# Design review: an antibody Fv against an archaeal ATP-cone protein

The starting design is an antibody Fv with no reliably predicted position on its target, an ATP-cone domain-containing protein from Archaea. All structures and binding outcomes here come from computation, with no laboratory measurement. Residues are numbered sequentially along each chain shown, not by an antibody scheme.

Target, possibly one domain of the protein: MTQVIKRGGKRRQAFSPSKIRDAIRKTAKEAGFSPSKVEETVKEVGNGVIDFFGKKKVVKSVDIRRSVLGRLGRKAKVLASKWKSFERKKSGRF

Starting design: VH: QVQLVQSGAEVKKPGASVKVSCKGSGYIFTFNFIHWVRQAPGQRLEWIGEIFVVDDFTRYNQKFKGRVTLTVDISASTAYMELSSLRSEDTAVYYCARGQYWGGKLDIWGQGTLVTVSS VL: DVVMTQSPLSLPVTPGEPASISCRSSQSLLYSGGNNLLNWYLQKPGQSPQLLIYGASNRASGVPDRFSGSGSGTDFTLKISRVEAEDVGVYYCMQDLQAPLTFGQGTKVEIK

The two are predicted to dock like this:
């Protein structure tokens, strides 16, 4: 089962497709997408990220977040902007 | 300093394949796209495709559909472009370029790799 | 595909004089929030392209302030207020709105 390394390299968490989908859903809602567009975004971006990282034994959380950001940006740049804004505020480290 | 260094010039026959490398240094390789762009003699720049290094997410110019493959080796900080079934019109200088999260903004370019396809 | 058309294709200039290059796209490059997804590159003789302007009007890092970009929608302009010998080369506009990313034909700026 894929394990996620958090910042600092010491913590591990189980890989969570639902957490990834929920974060994408929140971002798309805040970008003003309709409910159907929100779910389309979750499926399209989420499945790509989950398929890629879910095949690996160990992954870094920062790489997952970068993957989501890049895929969101290719779908619509407003999505990438919203993701970056909330990610920075929550981390407080940017 | 941030740079992209490409492999050397290649001479190929029609029908062969070529694989050009692009090694990044001085920045976080996984945080960026690598784009590939070519320029045939006397012609405009032509976009081939892009790869997001962290997850191998790719997009290709449909003009090259089925002939181009973009890959990365993160441990070597190196991106690759392979172009198969070469034709004389594929003779060009091939560039790699770093793209930001949003793509398209190509702020650092490799030195270029001349690929010559001749019978 | 979005077609990018530059004019002029050849631009001989005298050092110290201004230069102006036009770029037109076959469809609007105006993105949500008022941003235009147009970039300008310079390819000096024997060199790789280098980024000059992004988002139609923002100078890239290290680019002198004699370079400026303007325009919106389908019509864009790059201006050089006082051309220097080091500014010779081919200038390309590029759209970043949709794949395939596409470039203009190039405008060759040279000293006459």
């Amino acid at each position: 089962m894929t394990q996620v390394i958090k910042r600092g390299g010491k913590r591990r968490q189980a890989f969570s497709p639902s957490k990834i989908r929920d974060a994408i859903r929140k971002t798309a809602k805040e970008a003003g997408f309709s409910p159907s567009k929100v779910e389309e975004t979750v499926k399209e971006v989420g499945n790509g990220v989950i398929d890629f990282f879910g095949k690996k034994k160990v992954v870094k959380s920062v790489d997952i977040r970068r993957s989501v950001l890049g895929r969101l940006g290719r779908k619509a740049k407003v999505l990438a902007s919203k993701w970056k804004s909330f990610e920075r505020k929550k981390s407080g480290r940017f | 300093q941030v740079q992209l260094v490409q492999s050397g010039a290649e001479v190929k026959k029609p029908g062969a394949s070529v694989k050009v490398s692009c090694k990044g240094s001085g920045y976080i390789f996984t945080f960026n796209f690598i784009h590939w762009v070519r320029q045939a003699p006397g012609q405009r720049l032509e976009w081939i495709g892009e790869i997001f290094v962290v997850d191998d997410f790719t997009r290709y110019n449909q003009k090259f559909k089925g002939r181009v493959t973009l890959t990365v080796d993160i441990s070597a900080s190196t991106a690759y472009m392979e172009l198969s079934s070469l034709r004389s019109e594929d003779t060009a200088v091939y560039y790699c370029a770093r793209g930001q999260y949003w793509g398209g903004k190509l702020d650092i370019w490799g030195q270029g790799t001349l690929v010559t396809v001749s019978s | 595909d979005v077609v990018m058309t530059q004019s002029p294709l050849s631009l001989p200039v005298t050092p110290g004089e201004p230069a102006s290059i036009s770029c037109r796209s076959s469809q609007s490059l105006l993105y949500s929030g008022g941003n235009n997804l147009l970039n300008w590159y310079l390819q000096k003789p024997g060199q790789s392209p280098q980024l000059l302007i992004y988002g139609a009007s923002n100078r890239a890092s290290g680019v002198p302030d004699r370079f400026s970009g303007s325009g919106s929608g389908t019509d864009f302009t790059l201006k050089i207020s006082r051309v220097e010998a080091e500014d010779v080369g081919v200038y390309y506009c590029m759209q970043d709105l949709q794949a395939p990313l596409t470039f203009g034909q190039g405008t060759k700026v040279e000293i006459k």

Each candidate is built from, and compared with, the best design so far, called the template.

## 1. Heavy-chain F57I

This mutation replaces Phe57 in CDR-H2, whose contacts are unknown without a dependable pose. Predicted binding is reduced. The candidate cannot be placed reliably either, so no contact explains the loss, and the starting design remains the template.

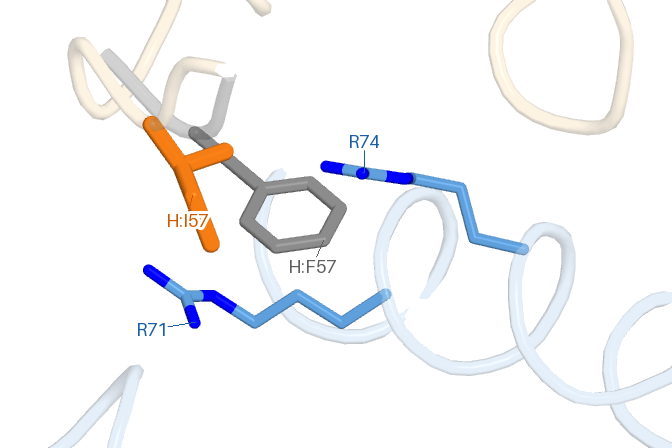
Heavy-chain F57I with target Arg71 and Arg74; close-ups show the old side chain in gray, the new in orange and target residues in blue. Here and below, any dashes link polar atoms that lie close in one sampled model; the text counts only contacts that most of the models share.

## 2. Heavy-chain F52L

Phe52 in CDR-H2, also without assignable contacts, becomes leucine. Predicted binding is greatly improved, and this candidate becomes the template. The Fv now takes a defined position, with Leu52 against target Ser67 and Gly70. Glycine leaves the helix backbone exposed, and leucine probably fits this close approach better than a bulky ring.

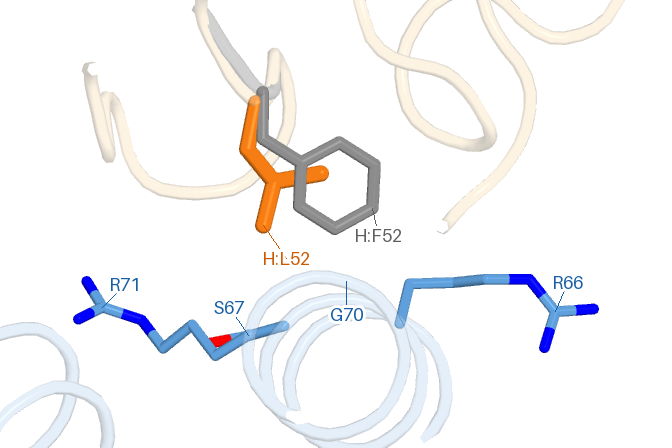
Heavy-chain F52L with target Arg66, Ser67, Gly70 and Arg71.

## 3. Heavy-chain L52D/V54T

In CDR-H2, Leu52 rests on target Ser67 and Gly70, and Val54 on target Asp63, Arg66 and Ser67. With both made polar, computed binding goes down sharply, and the pair is dropped. The pose becomes uncertain. Burying polar groups, especially a carboxylate, is a likely cost, though the two effects cannot be separated.

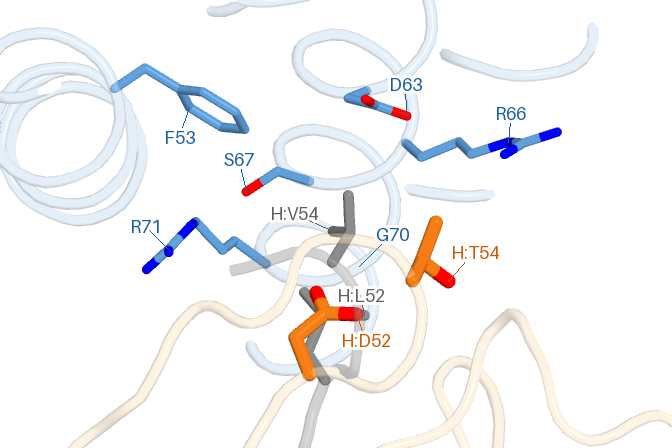
Heavy-chain L52D/V54T with target Asp63, Arg66, Ser67 and Gly70.

## 4. Heavy-chain D55L

Asp55 in CDR-H2 lies against target Phe52, Phe53 and Ser67, hydrogen-bonds to that serine and forms a salt bridge with target Arg71. Leucine here is predicted to be strongly deleterious, so aspartate stays. No dependable pose remains, plausibly because leucine can make neither polar interaction.

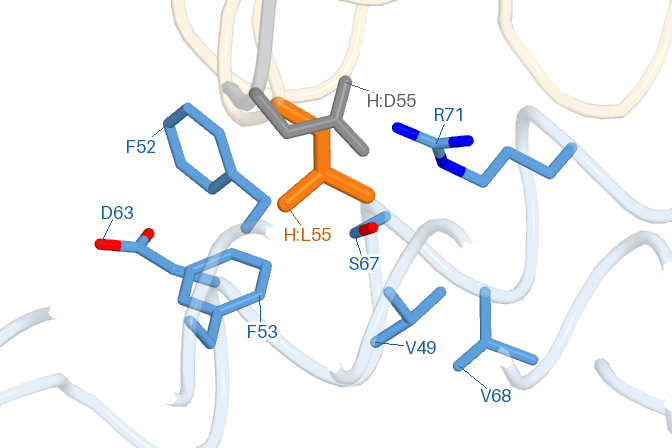
Heavy-chain D55L laid onto the template's pose, with target Phe52, Phe53, Ser67 and Arg71.

## 5. Heavy-chain Y101M

Tyr101 in CDR-H3 contacts target Leu69 and Lys84, with a hydrogen bond to the lysine. With methionine, predicted affinity is higher, and the mutation joins the template. Met101 lies along target Arg66, Leu69 and Gly70 and makes a backbone hydrogen bond to target Arg74. Heavy-chain Phe31 gains a backbone hydrogen bond to target Arg66, and heavy-chain Trp102 now meets target Lys84. The flexible side chain may let the loops settle better against the helix.

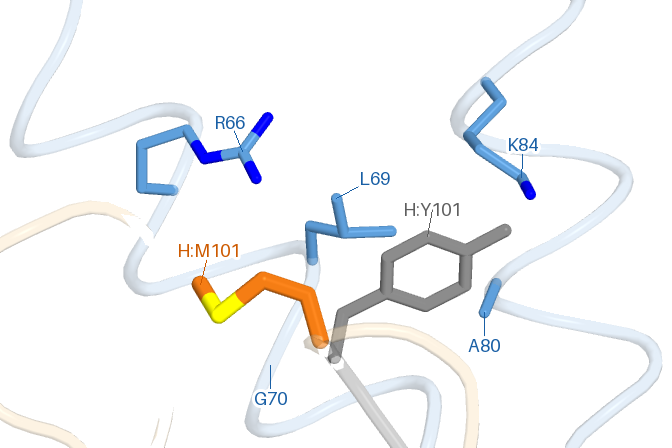
Heavy-chain Y101M with target Arg66, Leu69, Gly70 and Lys84.

## 6. Heavy-chain F31W/V54A

Phe31 in CDR-H1 touches target Val62 and Arg66, while Val54 in CDR-H2 covers target Asp63, Arg66 and Ser67. Enlarging one and shrinking the other makes predicted binding much weaker, and the template stands. Trp31 keeps both neighbors but loses the backbone bond to the arginine, and Ala54 only grazes the target. Lost packing at position 54 is a plausible cause, but the tryptophan may contribute.

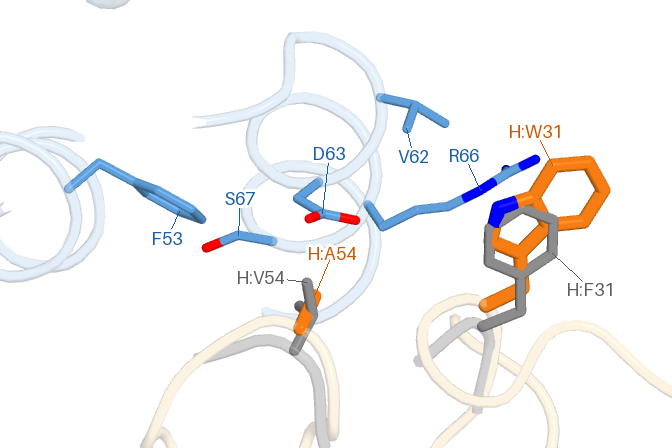
Heavy-chain F31W/V54A with target Val62, Asp63, Arg66 and Ser67.

## 7. Heavy-chain F57D

Aspartate replaces Phe57, which in the template leans on target Arg71 and Arg74. Predicted affinity is far lower, and phenylalanine is retained. Asp57 finds no lasting contact, the pose shifts, and heavy-chain Phe31 and Met101 lose their backbone bonds to the target. The arginines seem to need a broad packing surface here more than an opposite charge.

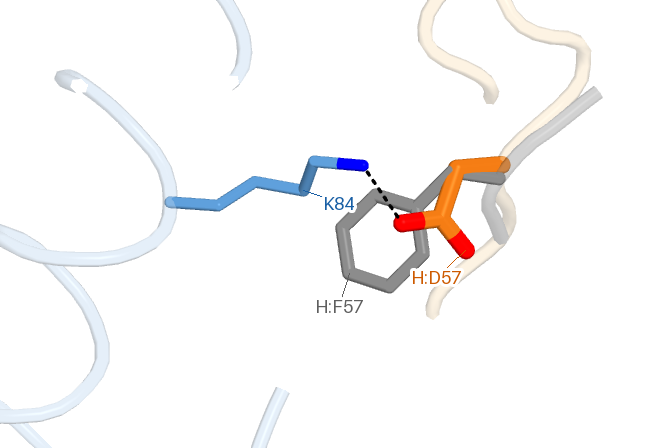
Heavy-chain F57D with target Lys84, the template laid onto the new pose.

## 8. Heavy-chain D55Y

Tyrosine replaces Asp55, which bonds to target Ser67 and Arg71 beside two target phenylalanines. Predicted binding is greatly reduced, and the candidate is set aside. As with leucine, the Fv loses its defined position. Despite the aromatic neighbors, this site appears to require a small, charged hydrogen-bond acceptor.

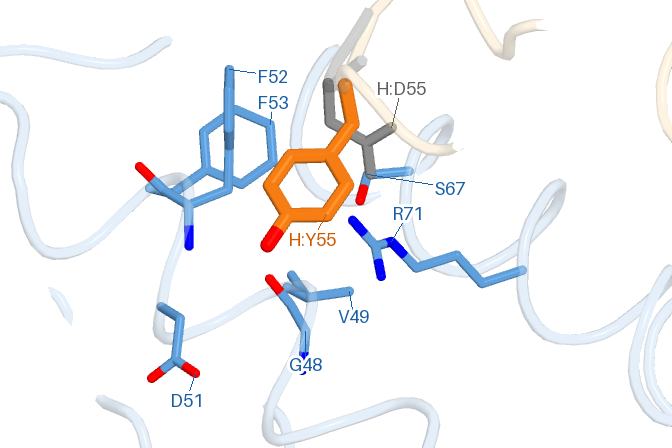
Heavy-chain D55Y laid onto the template's pose, with target Phe52, Phe53, Ser67 and Arg71.

## 9. Heavy-chain F31Y

This mutation adds a hydroxyl to Phe31, which contacts target Val62 and Arg66. It is predicted to be roughly neutral and is not carried forward. Tyr31 still rests on the arginine but lacks the valine contact and the backbone bond, suggesting that neither is essential.

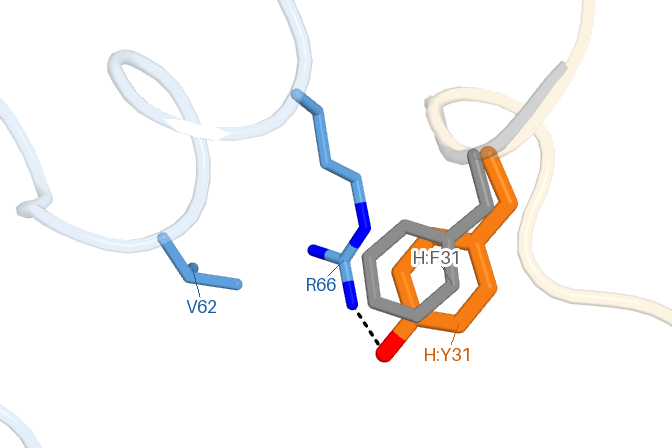
Heavy-chain F31Y with target Val62 and Arg66.

## 10. Heavy-chain K105E

Lys105 in CDR-H3 has no persistent target contact. Reversing its charge leaves predicted binding essentially unchanged, so the template keeps lysine. Glu105 forms a salt bridge with target Arg74, while heavy-chain Phe31 loses its backbone bond to target Arg66. The new ion pair may only repay the cost of shedding water.

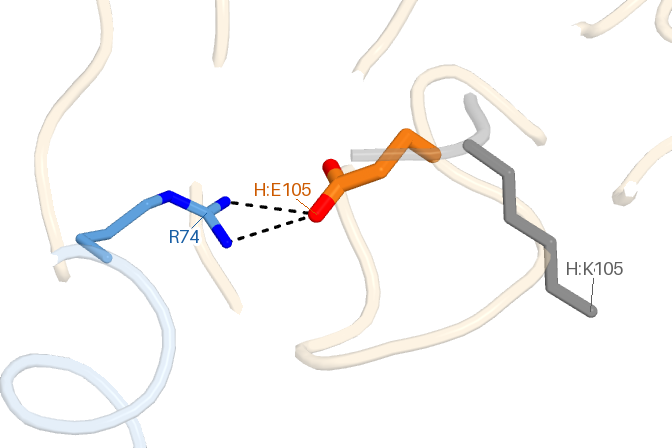
Heavy-chain K105E with target Arg74.

## 11. Heavy-chain Q100W/W102Y

In CDR-H3, Gln100 only brushes target Arg74, and Trp102 sits against target Ala80 and Lys84. Computed binding stays about level, and neither mutation is adopted. Trp100 makes a backbone hydrogen bond to target Arg74. Tyr102 keeps the old packing and hydrogen-bonds to target Lys84 and, through its backbone, target Lys77. The contacts do not explain why these additions bring no gain.

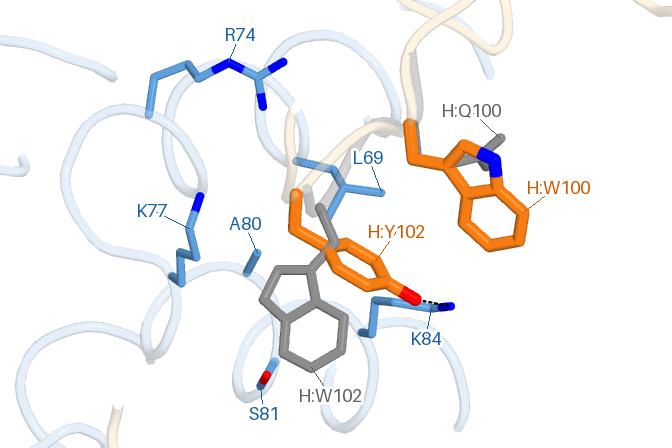
Heavy-chain Q100W/W102Y with target Arg74, Lys77, Ala80 and Lys84.

## 12. Heavy-chain F31Y/M101Y

Tyrosines replace Phe31, which meets target Val62 and Arg66, and Met101, which meets target Arg66, Leu69, Gly70 and Arg74. Predicted binding is weaker, and the template holds. Both tyrosines keep those partners, although position 31 loses its backbone bond. Since F31Y alone is about neutral, M101Y is the likely cause, consistent with candidate 5. The ring may simply fit the same surface less comfortably.

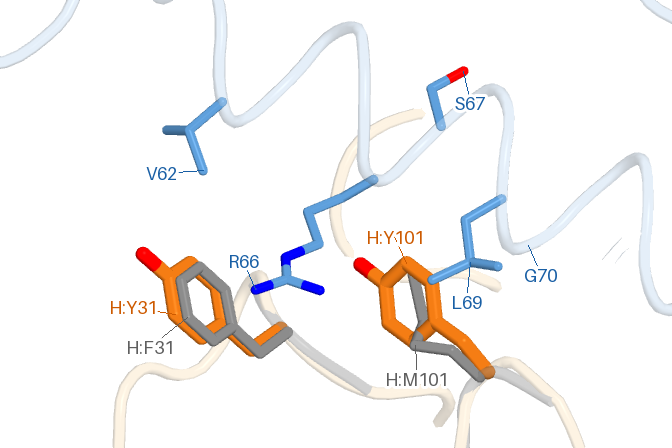
Heavy-chain F31Y/M101Y with target Val62, Arg66, Leu69 and Gly70.

## 13. Light-chain Y31A

Tyr31 in CDR-L1 lies over target Lys77 and Val78 and hydrogen-bonds to the valine's backbone. Predicted affinity is about the same with alanine, and the template keeps tyrosine. Ala31 has no stable target contact, and heavy-chain Phe31 loses its backbone bond to target Arg66. This light-chain contact therefore appears dispensable.

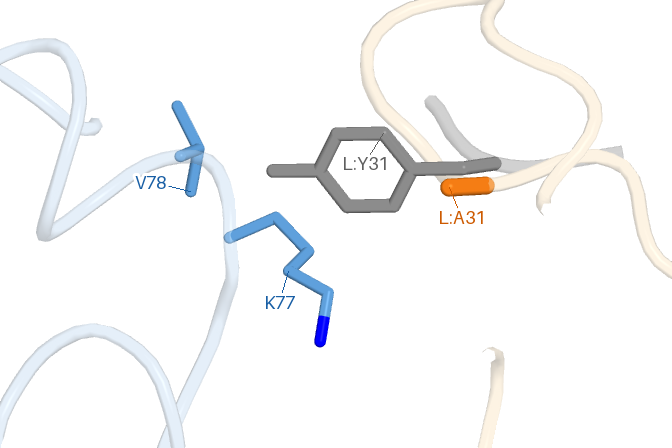
Light-chain Y31A with target Lys77 and Val78.

## 14. Heavy-chain R59E/light-chain D96Y

Heavy-chain Arg59 in CDR-H2 presses against target Arg74 despite their like charges, and light-chain Asp96 in CDR-L3 just reaches target Lys77. Computed binding goes down steeply, and both mutations are discarded. Glu59 and Tyr96 only skim those respective partners, and heavy-chain Phe31 and Met101 lose their backbone bonds to the target. Either the arginine's packing or the aspartate's charge could matter, and this candidate cannot distinguish them.

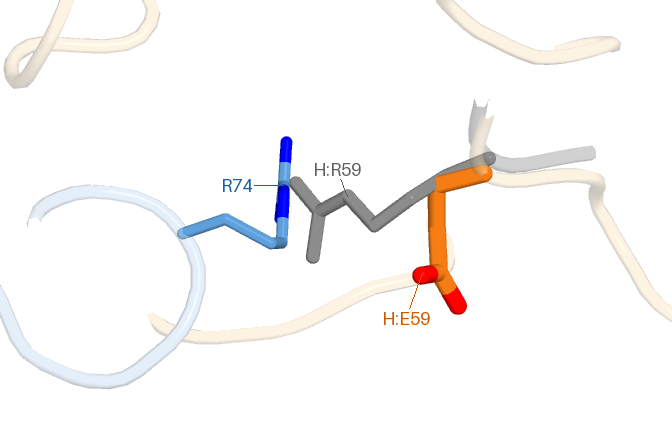
Heavy-chain R59E with target Arg74.

## 15. Heavy-chain F31E/D56L

Phe31 contacts target Val62 and Arg66, while Asp56 in CDR-H2 has only marginal contact with target Phe52. Predicted binding is improved, and the candidate becomes the template. Glu31 lies against target Arg66 and forms a salt bridge with it, heavy-chain Thr30 gains a hydrogen bond to the same arginine, and Leu56 packs against target Phe52. Both charge pairing and nonpolar contact plausibly help, but neither mutation is tested alone.

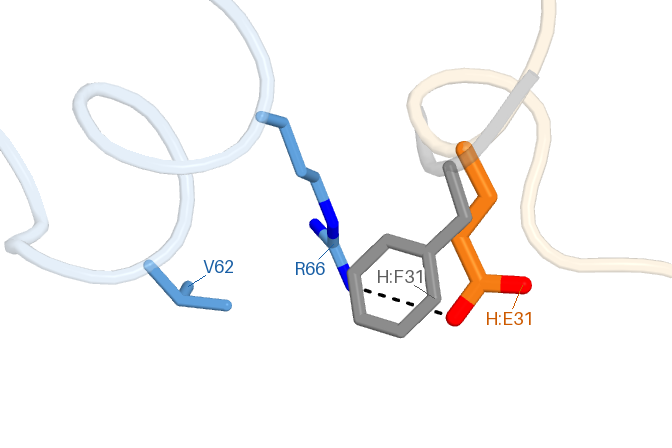
Heavy-chain F31E with target Val62 and Arg66.

## The final design and what the target wants

Candidate 15 is the best overall. It carries heavy-chain F31E/F52L/D56L/Y101M, with a confidently modelled interface and far stronger predicted binding than the starting design.

Final design: VH: QVQLVQSGAEVKKPGASVKVSCKGSGYIFTENFIHWVRQAPGQRLEWIGEILVVDLFTRYNQKFKGRVTLTVDISASTAYMELSSLRSEDTAVYYCARGQMWGGKLDIWGQGTLVTVSS VL: DVVMTQSPLSLPVTPGEPASISCRSSQSLLYSGGNNLLNWYLQKPGQSPQLLIYGASNRASGVPDRFSGSGSGTDFTLKISRVEAEDVGVYYCMQDLQAPLTFGQGTKVEIK

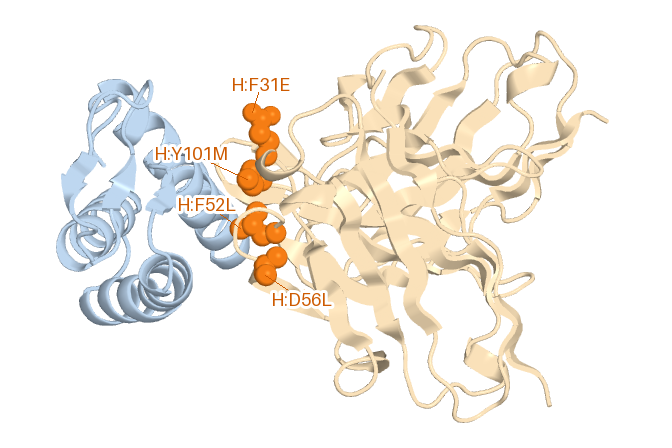
The final complex, with the target pale blue, the binder pale orange and side chains that differ from the start as orange spheres.

The site is mostly helical and rich in arginine and lysine, and heavy-chain CDR-H2 and CDR-H3 carry most of the interface. Around target Gly70, the predictions favor nonaromatic, hydrophobic side chains: heavy-chain Leu52 and Met101. They also favor heavy-chain Asp55 for target Ser67 and Arg71, and heavy-chain Phe57 against target Arg71 and Arg74. Support for heavy-chain Glu31, Val54, Leu56 and Arg59 comes only from paired mutations. In the final model, heavy-chain Glu50 and light-chain Asp96 add salt bridges to target Arg74 and Lys77 respectively, though neither is tested alone.

Heavy-chain positions 100, 102 and 105 and light-chain position 31 tolerate the changes tried. The predictions argue against restoring the rings at heavy-chain 52 and 101, making heavy-chain 55 hydrophobic, or adding acids merely because the target site is basic. They favor an acid where it can reach a partner while the packing on the helix stays intact.